# Designing a minibinder for ribosomal protein uL18

The target is large ribosomal subunit protein uL18 from Bartonella henselae.

Target sequence: MVSSKDIIQRRARRVRRRIKMVSGNRLRLSIYRSNQNIYAQIIDDLRGCTLVSASTLDGDLKKSLKSGSDKEAAFAVGKLIAERAKKAGVNEVVFDRGAYVYHGRVKALAEAAREGGLNF

Starting minibinder: QEPTLRELHAVAMYLAEELSRRGKSARAAELIQSGLPLGDPEDAEAFRDPARAERRFERFIERYPQLREPIELARRFYREVVQ

Predicted complex (target, then binder):
């Protein structure tokens, strides 16, 4: 008789392989900030392309913002990327802050994106 | 030396910032929306020299034909930047 432990272990290995494949396929919310602008992209690394983008270069934000590089701008970009993600059917991402500390502009963008409905 | 996606992403970032600096934000936004991920512009050193850049764009198209449209857009905007 095959032991219950063996059955559980085989099932666990299959589940782990599936989780690894699925997490490797997750979309990535990537940010970049410069002296003049703040950029956000939702990237599909398997396809090598950006599915959704928002930045302080967008005309919708440029008209309403005094600066492209402060916390107010970061918050606006976060709201915009979440809005566009929703329209594109993107609900879950992995947040990629790169080498940035989770503070200031990076934090403002992330919190705005979460408020807009992105899960990460 | 073969082109890499890291270098392509770097040149997209370099162009977006350069277009923005020149007051061409609509061009920069169009480039970002073309579907190229943005990378570290420090990895775009070869694109400081226009002659080297033209050869690199040709190599990118050969290496990544599935990205021909966004690469051609970047190449066109690069020519605007260097003029």
């Amino acid at each position: 008789m095959v032991s219950s432990k063996d059955i559980i272990q085989r099932r666990a290995r299959r589940v782990r392989r599936r989780i690894k494949m699925v997490s490797g396929n997750r979309l990535r919310l990537s940010i970049y900030r410069s002296n003049q602008n703040i950029y956000a992209q939702i990237i599909d690394d398997l396809r090598g392309c950006t599915l959704v983008s928002a930045s302080t270069l967008d005309g919708d934000l440029k008209k309403s913002l005094k600066s492209g590089s402060d916390k107010e701008a970061a918050f606006a970009v976060g709201k915009l990327i979440a809005e566009r993600a929703k329209k594109a059917g993107v609900n879950e991402v992995v947040f990629d802050r790169g080498a940035y500390v989770y503070h200031g502009r990076v934090k403002a963008l992330a919190e705005a994106a979460r408020e807009g409905g992105l899960n990460f | 030396q073969e082109p890499t996606l890291r270098e392509l992403h770097a040149v997209a970032m370099y162009l977006a910032e350069e277009l923005s600096r020149r007051g061409k934000s609509a061009r920069a936004a169009e480039l970002i929306q073309s579907g190229l991920p943005l990378g570290d512009p420090e990895d775009a050193e070869a694109f400081r020299d226009p002659a080297r850049a033209e050869r690199r764009f040709e190599r990118f198209i050969e290496r990544y034909p599935q990205l021909r449209e966004p690469i051609e857009l970047a190449r066109r905007f690069y020519r605007e930047v260097v003029q």

All structures and binding changes described here are computed predictions, not measurements.

## 1. What does M13P + P37A + E42A + R52E do?

This variant is predicted to be very harmful, and no reliable bound structure emerges. In the parent, M13 in helix 1 rests against target Y32 and Y39, and loop residue P37 against target I43, G48 and C49. Binder E42 and R52 make no lasting contact. Proline may disrupt the helix while alanine loosens the loop, but the effects cannot be separated.

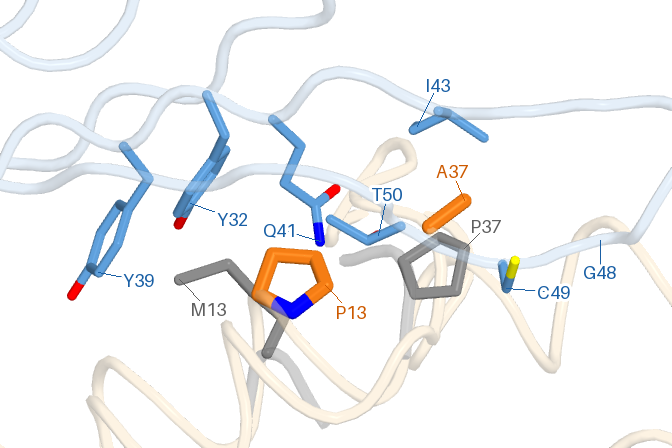
Binder P37A and M13P near target Y32, Y39, I43, G48 and C49, with old side chains gray, new ones orange and target residues blue. Throughout, dashed lines are the polar contacts of just the one model drawn; only those that persist from model to model count as bonds in the text.

## 2. What about G35A?

G35A is predicted to diminish binding. This loop residue keeps its backbone hydrogen bond to target T50, and binder I32 even gains contacts with target S53 and L57. The contacts do not explain the decline, though the loop may need a backbone shape that glycine adopts more easily.

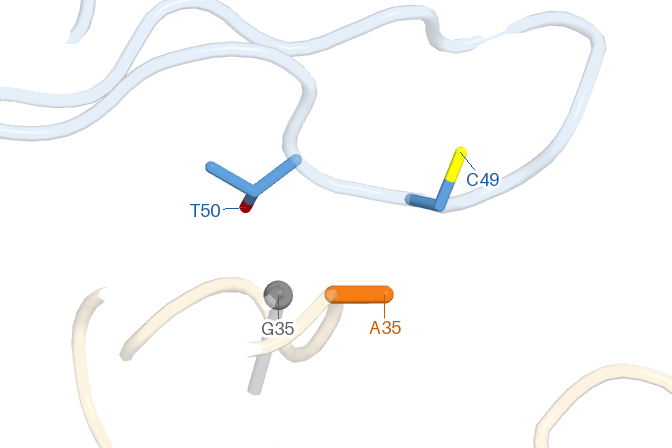
Binder G35A beside target C49 and T50.

## 3. How does E17T fare?

It is predicted to diminish binding sharply. From helix 1, E17 hydrogen-bonds to target S34, N37 and Y39 and lies against the Y39 ring. Threonine, shorter and uncharged, holds none of these contacts, probably for lack of reach. Binder A28 also loses touch with target L57.

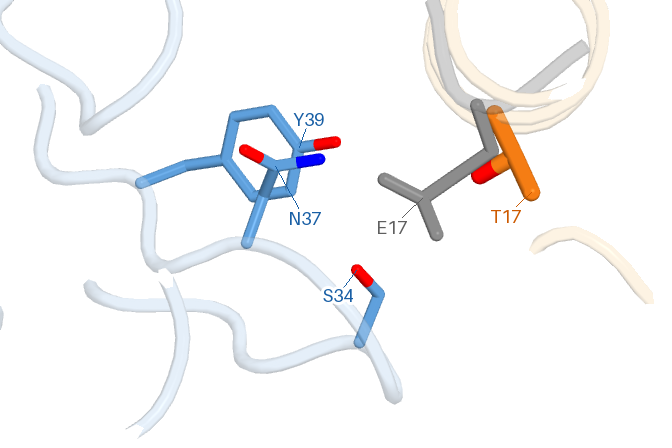
Binder E17T with target S34, N37 and Y39.

## 4. What follows from L36D?

L36D is predicted to be very harmful, leaving the binder without a dependable placement. The parent's L36 hydrogen-bonds to target Q41 through its backbone, which aspartate could also do in principle. The likelier problem is that a charged side chain upsets the loop that presents this backbone.

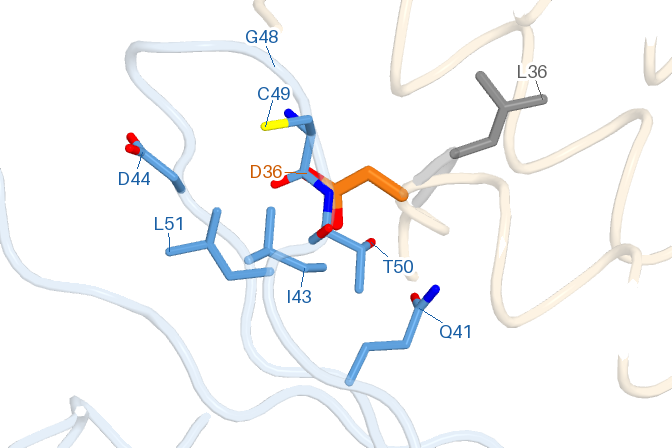
Binder L36D, overlaid on the parent's pose, near target Q41, I43 and T50.

## 5. Does I32L change anything?

The substitution is predicted to be harmless, with no real gain. In helix 2, leucine preserves isoleucine's packing against target Y39 and also reaches target L57, while binder A16 picks up Y39. Extra contacts need not mean a better design, and the parent stays.

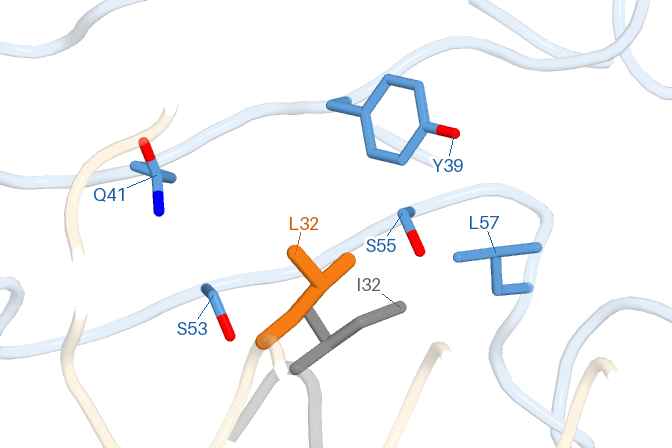
Binder I32L among target Y39, S53, S55 and L57.

## 6. What happens with A28Q?

Predicted binding is greatly diminished, and the model cannot settle on a complex. A28 in helix 2 sits against target L57. That close, nonpolar contact probably has no room for a longer, polar glutamine.

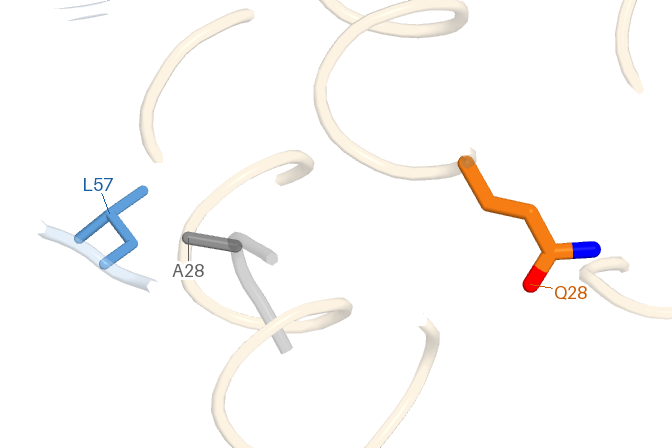
Binder A28Q, overlaid on the parent's pose, beside target L57.

## 7. And I32V?

I32V is predicted to boost binding, and this variant becomes the parent. Valine leans on target Y39 just as isoleucine does, so the contacts offer no clear reason. Being one carbon smaller than isoleucine or leucine, it may let helix 2 settle more comfortably on the target.

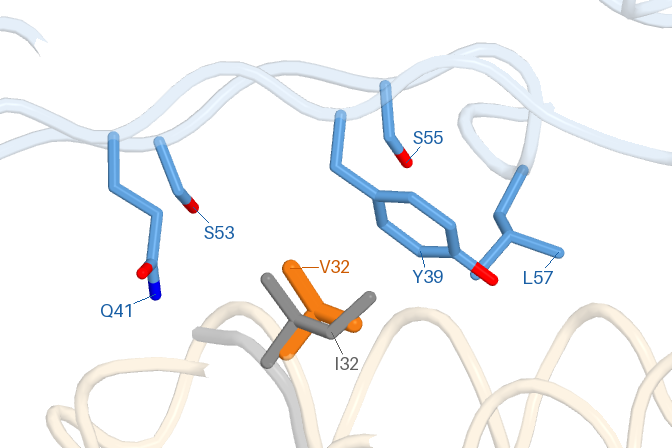
Binder I32V among target Y39, S53, S55 and L57.

## 8. What is the effect of E17A?

E17A is predicted to be very harmful. In this parent, E17 hydrogen-bonds to target S34, N37 and Y39 and has a backbone hydrogen bond with target Q36. Alanine only grazes Y39. As with threonine, the lost polar network is the likely cause.

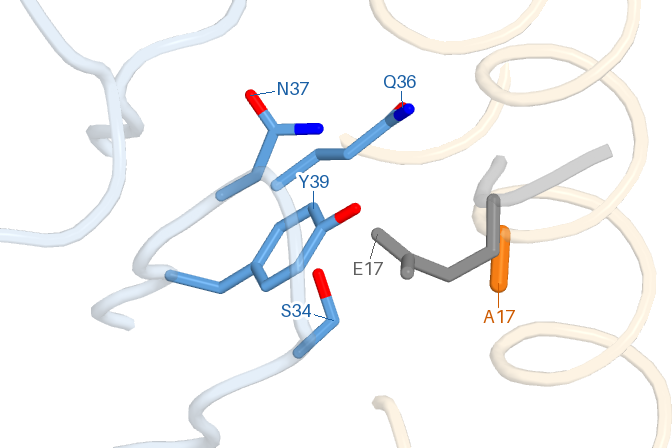
Binder E17A with target S34, Q36, N37 and Y39.

## 9. What does M13F + A29L + Y64R + L67Q do?

Together they are predicted to be helpful, and all are carried into the new parent. F13 keeps methionine's packing on target Y32 and Y39, now ring against ring. L29 in helix 2 extends alanine's contact with target L57 to D58. In a loop, R64 and Q67 hydrogen-bond to the backbone of target R47 and G48 respectively, where the old residues made little or no contact.

Elsewhere, binder D40 gains a backbone hydrogen bond to target Y32, while binder S25 and P41 stop packing against target K62 and Y32. No single substitution can take the credit.

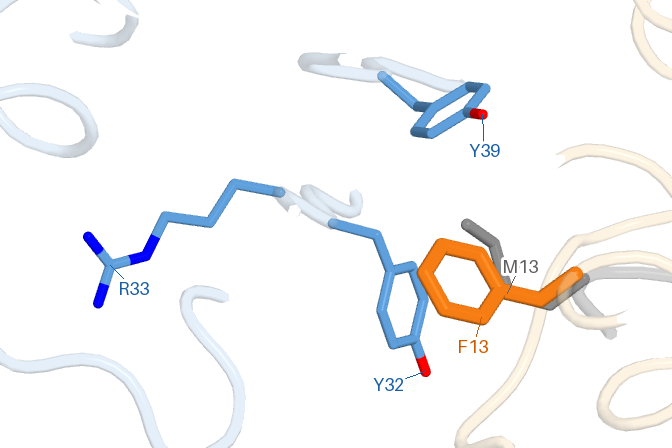
Binder M13F near target Y32, R33 and Y39, with the old binder overlaid on the new pose.

## 10. How does E17W + S25I + P37T + R64Y fare?

The combination is predicted to diminish binding severely, with no trustworthy complex. It replaces the E17 network, the hydrogen bonds from S25 to target K62 and from R64 to target R47, and the proline resting on target I43, G48 and C49. Earlier results make E17 a strong suspect, but the others may contribute.

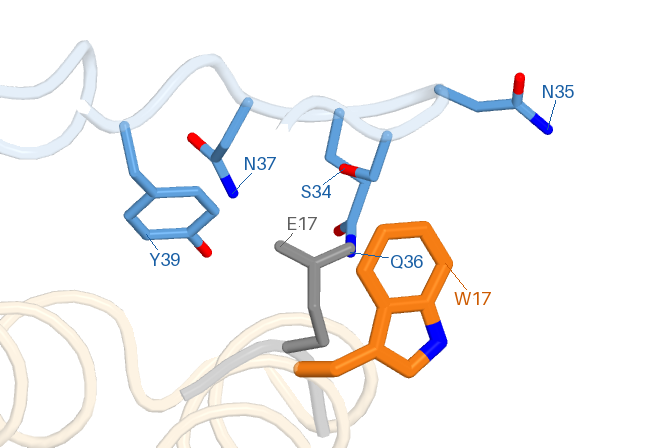
Binder E17W, overlaid on the parent's pose, near target S34, Q36, N37 and Y39.

## 11. What about D43E?

D43E is predicted to be harmless and is not kept. Binder D43, in helix 3, has no stable partner on the target, and the longer glutamate merely brushes target Q9. The same charge at the fringe of the interface seems to change little.

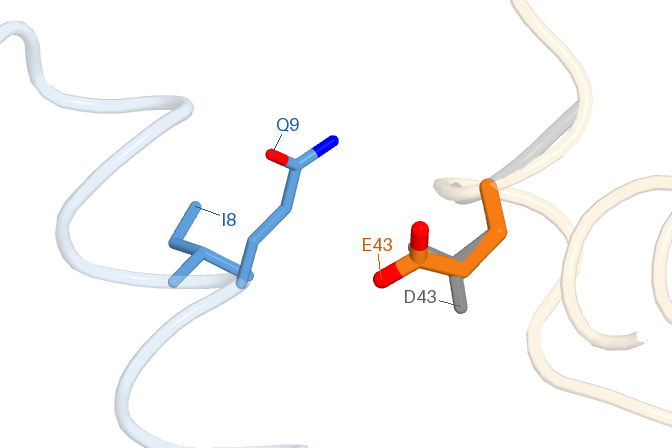
Binder D43E near target I8 and Q9, with the old binder overlaid on the new pose.

## 12. What follows from Q1I + L29I + Q33V + G35T?

This set is predicted to be very harmful, and the binder's placement becomes uncertain. In the parent, Q1 is free of the target, L29 lies on target L57 and D58, Q33 hydrogen-bonds to D58, and G35 pairs with the backbone of target T50. Valine cannot make Q33's side-chain bond, and threonine crowds a position where even alanine fared worse. Either could matter, as could adding β-branched residues to helix 2.

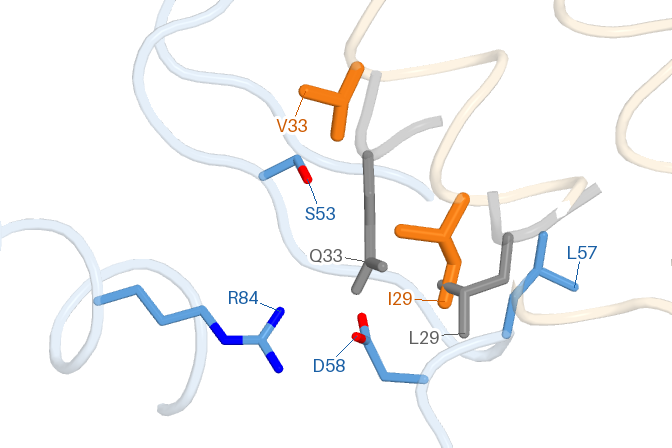
Binder L29I and Q33V near target S53, L57, D58 and R84.

## 13. Does H9F + F13M + R52E + Q67L change anything?

Overall it is predicted to be harmless, and the parent stays. Binder position 9 skims target G48 either way, position 52 stays out of contact, and M13 covers target Y32 and Y39 as F13 does. L67 gives up the hydrogen bond to target G48.

Binder E17 and L36 also lose bonds to target Q36 and Q41, and binder L38 leaves target Y39, while binder P41 regains target Y32. Unless the changes offset one another, neither F13 nor Q67 appears essential.

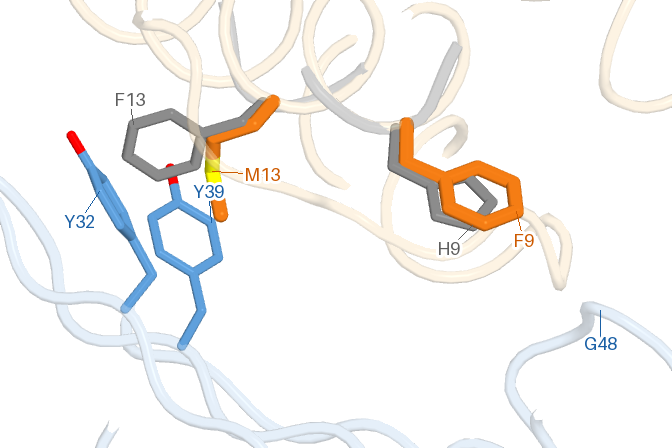
Binder F13M and H9F near target Y32, Y39 and G48, with the old binder overlaid on the new pose.

## 14. What happens with E17K + V32I + L36V + L38F?

These substitutions are predicted to diminish binding. K17 touches target S34 but makes none of glutamate's hydrogen bonds, and V36 loses the backbone bond to target Q41. I32 still meets target Y39. In the loop, F38 retains leucine's contacts with target Y32, Y39 and Q41 and adds a backbone bond to Y32.

Binder A28, Q33 and D40 lose contacts too. Losing E17 and V32 fits the earlier results, though neither is isolated here.

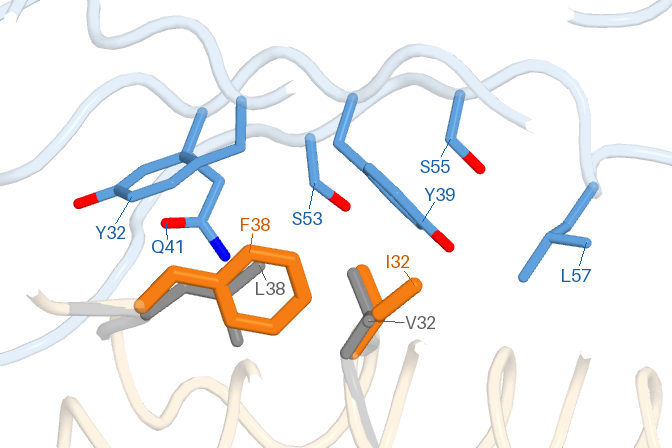
Binder L38F and V32I near target Y32, Y39, Q41 and L57, with the old binder overlaid on the new pose.

## 15. What is the effect of R64K?

R64K is predicted to be harmless and is not adopted. Lysine keeps the positive charge but drops arginine's hydrogen bond to the backbone of target R47, so that bond probably contributes little.

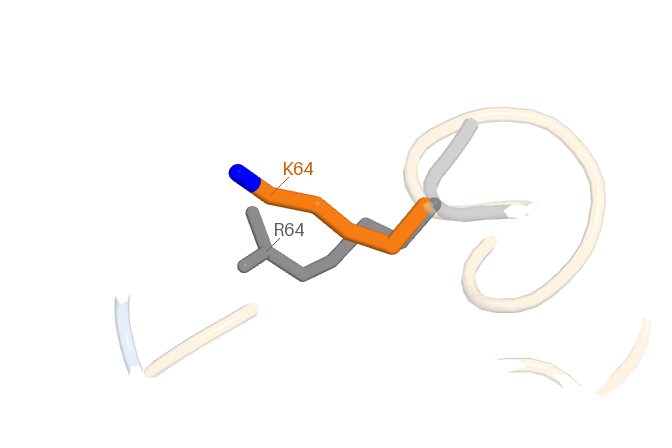
Binder R64K, with the old binder overlaid on the new pose and no target residue near enough to draw.

## 16. And Q1N?

Predicted binding is essentially unchanged, so Q1 stays. Neither amide side chain holds on to the target from the binder's N-terminus, which likely explains the indifference.

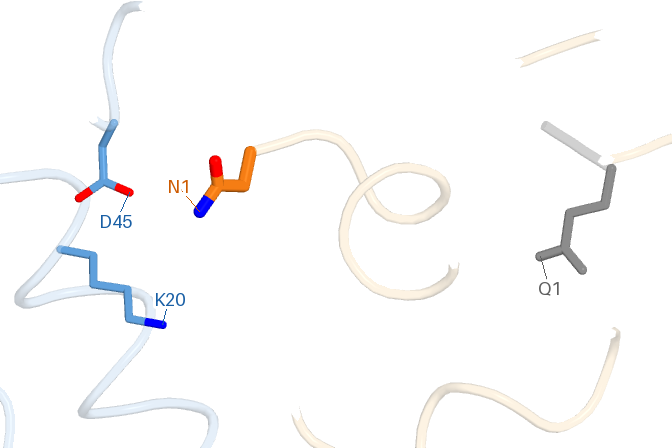
Binder Q1N with target K20 and D45, the old binder overlaid on the new pose.

## 17. How does P37K fare?

P37K is predicted to diminish binding greatly. Proline nestles against target I43, G48 and C49, whereas lysine keeps only I43 and brings its positive charge close to target R28. The backbone bond to target Y32 also shifts from binder D40 to L38. Repulsion, lost packing and a more flexible loop are all plausible causes.

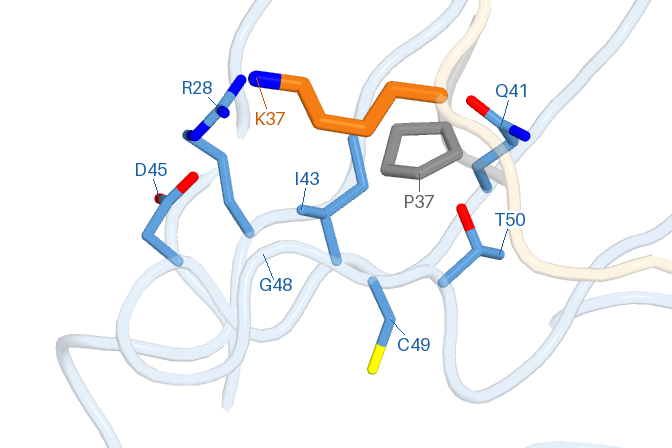
Binder P37K near target R28, I43, G48 and C49.

## 18. What does E42A do?

It is predicted to be harmless, and the parent is retained. Neither glutamate nor alanine at this helix 3 position keeps contact with the target. This suggests that E42A was not the main problem in the first variant.

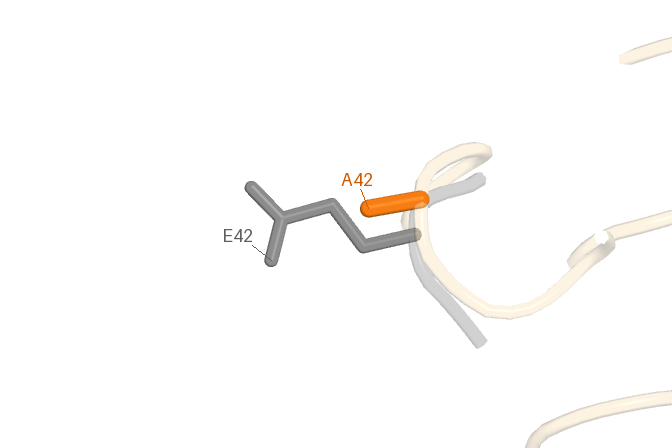
Binder E42A, with no target residue near enough to draw.

## 19. What about Q1N + A16L + E17D + A28F?

The variant is predicted to be very harmful and yields no convincing bound arrangement. Q1N was neutral alone. Leucine and phenylalanine add bulk where binder A16 and A28 sit against target Y39 and L57, and aspartate keeps E17's charge with less reach. Crowding and a weakened polar network are both possible.

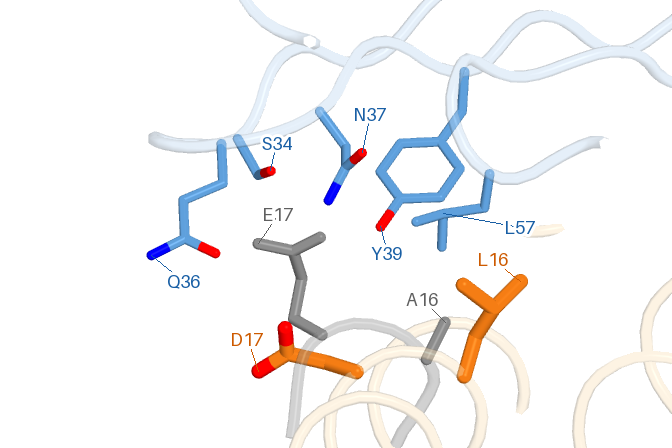
Binder E17D and A16L near target S34, Q36, N37, Y39 and L57.

## What does this target want from a binder?

The best design is variant 9, which carries M13F + A29L + I32V + Y64R + L67Q relative to the start. It is predicted to bind far better than the starting design, with a confidently modelled interface.

Final sequence: QEPTLRELHAVAFYLAEELSRRGKSARALELVQSGLPLGDPEDAEAFRDPARAERRFERFIERRPQQREPIELARRFYREVVQ

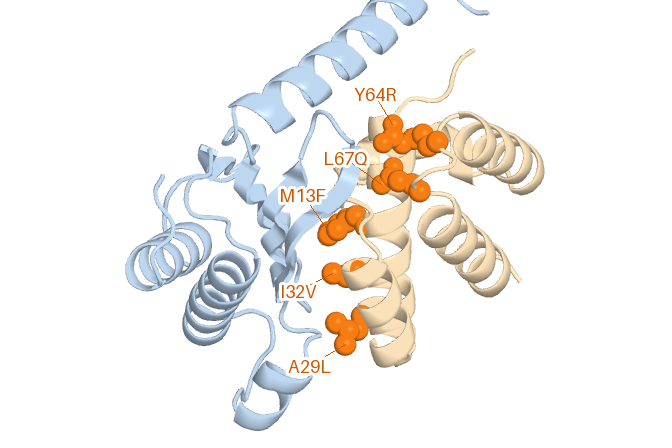
The final complex, with the target pale blue, the binder pale orange and side chains that differ from the start as orange spheres.

The predictions favor glutamate at binder position 17, hydrogen-bonding to target S34, Q36, N37 and Y39, with binder S20 and R21 bonding nearby. Every variant that replaces it fares worse. They also favor nonpolar cover for target Y32 and Y39: phenylalanine or methionine at binder position 13, alanine at 16, leucine at 38, and valine at 32 in preference to isoleucine or leucine.

Along helix 2, the favored design puts a small A28 and a larger L29 against target L57, with polar S25 and Q33 reaching target K62 and D58. In the following loop, the predictions favor keeping G35, L36 and P37. The backbone here bonds to target T50 and Q41, and the proline fits against target I43, G48 and C49.

They weigh against enlarging binder positions 28 or 35, placing aspartate at 36, or putting lysine at 37 near target R28. Binder positions 1, 42 and 43 tolerate the single substitutions tried, and the hydrogen bonds from R64 and Q67 appear dispensable.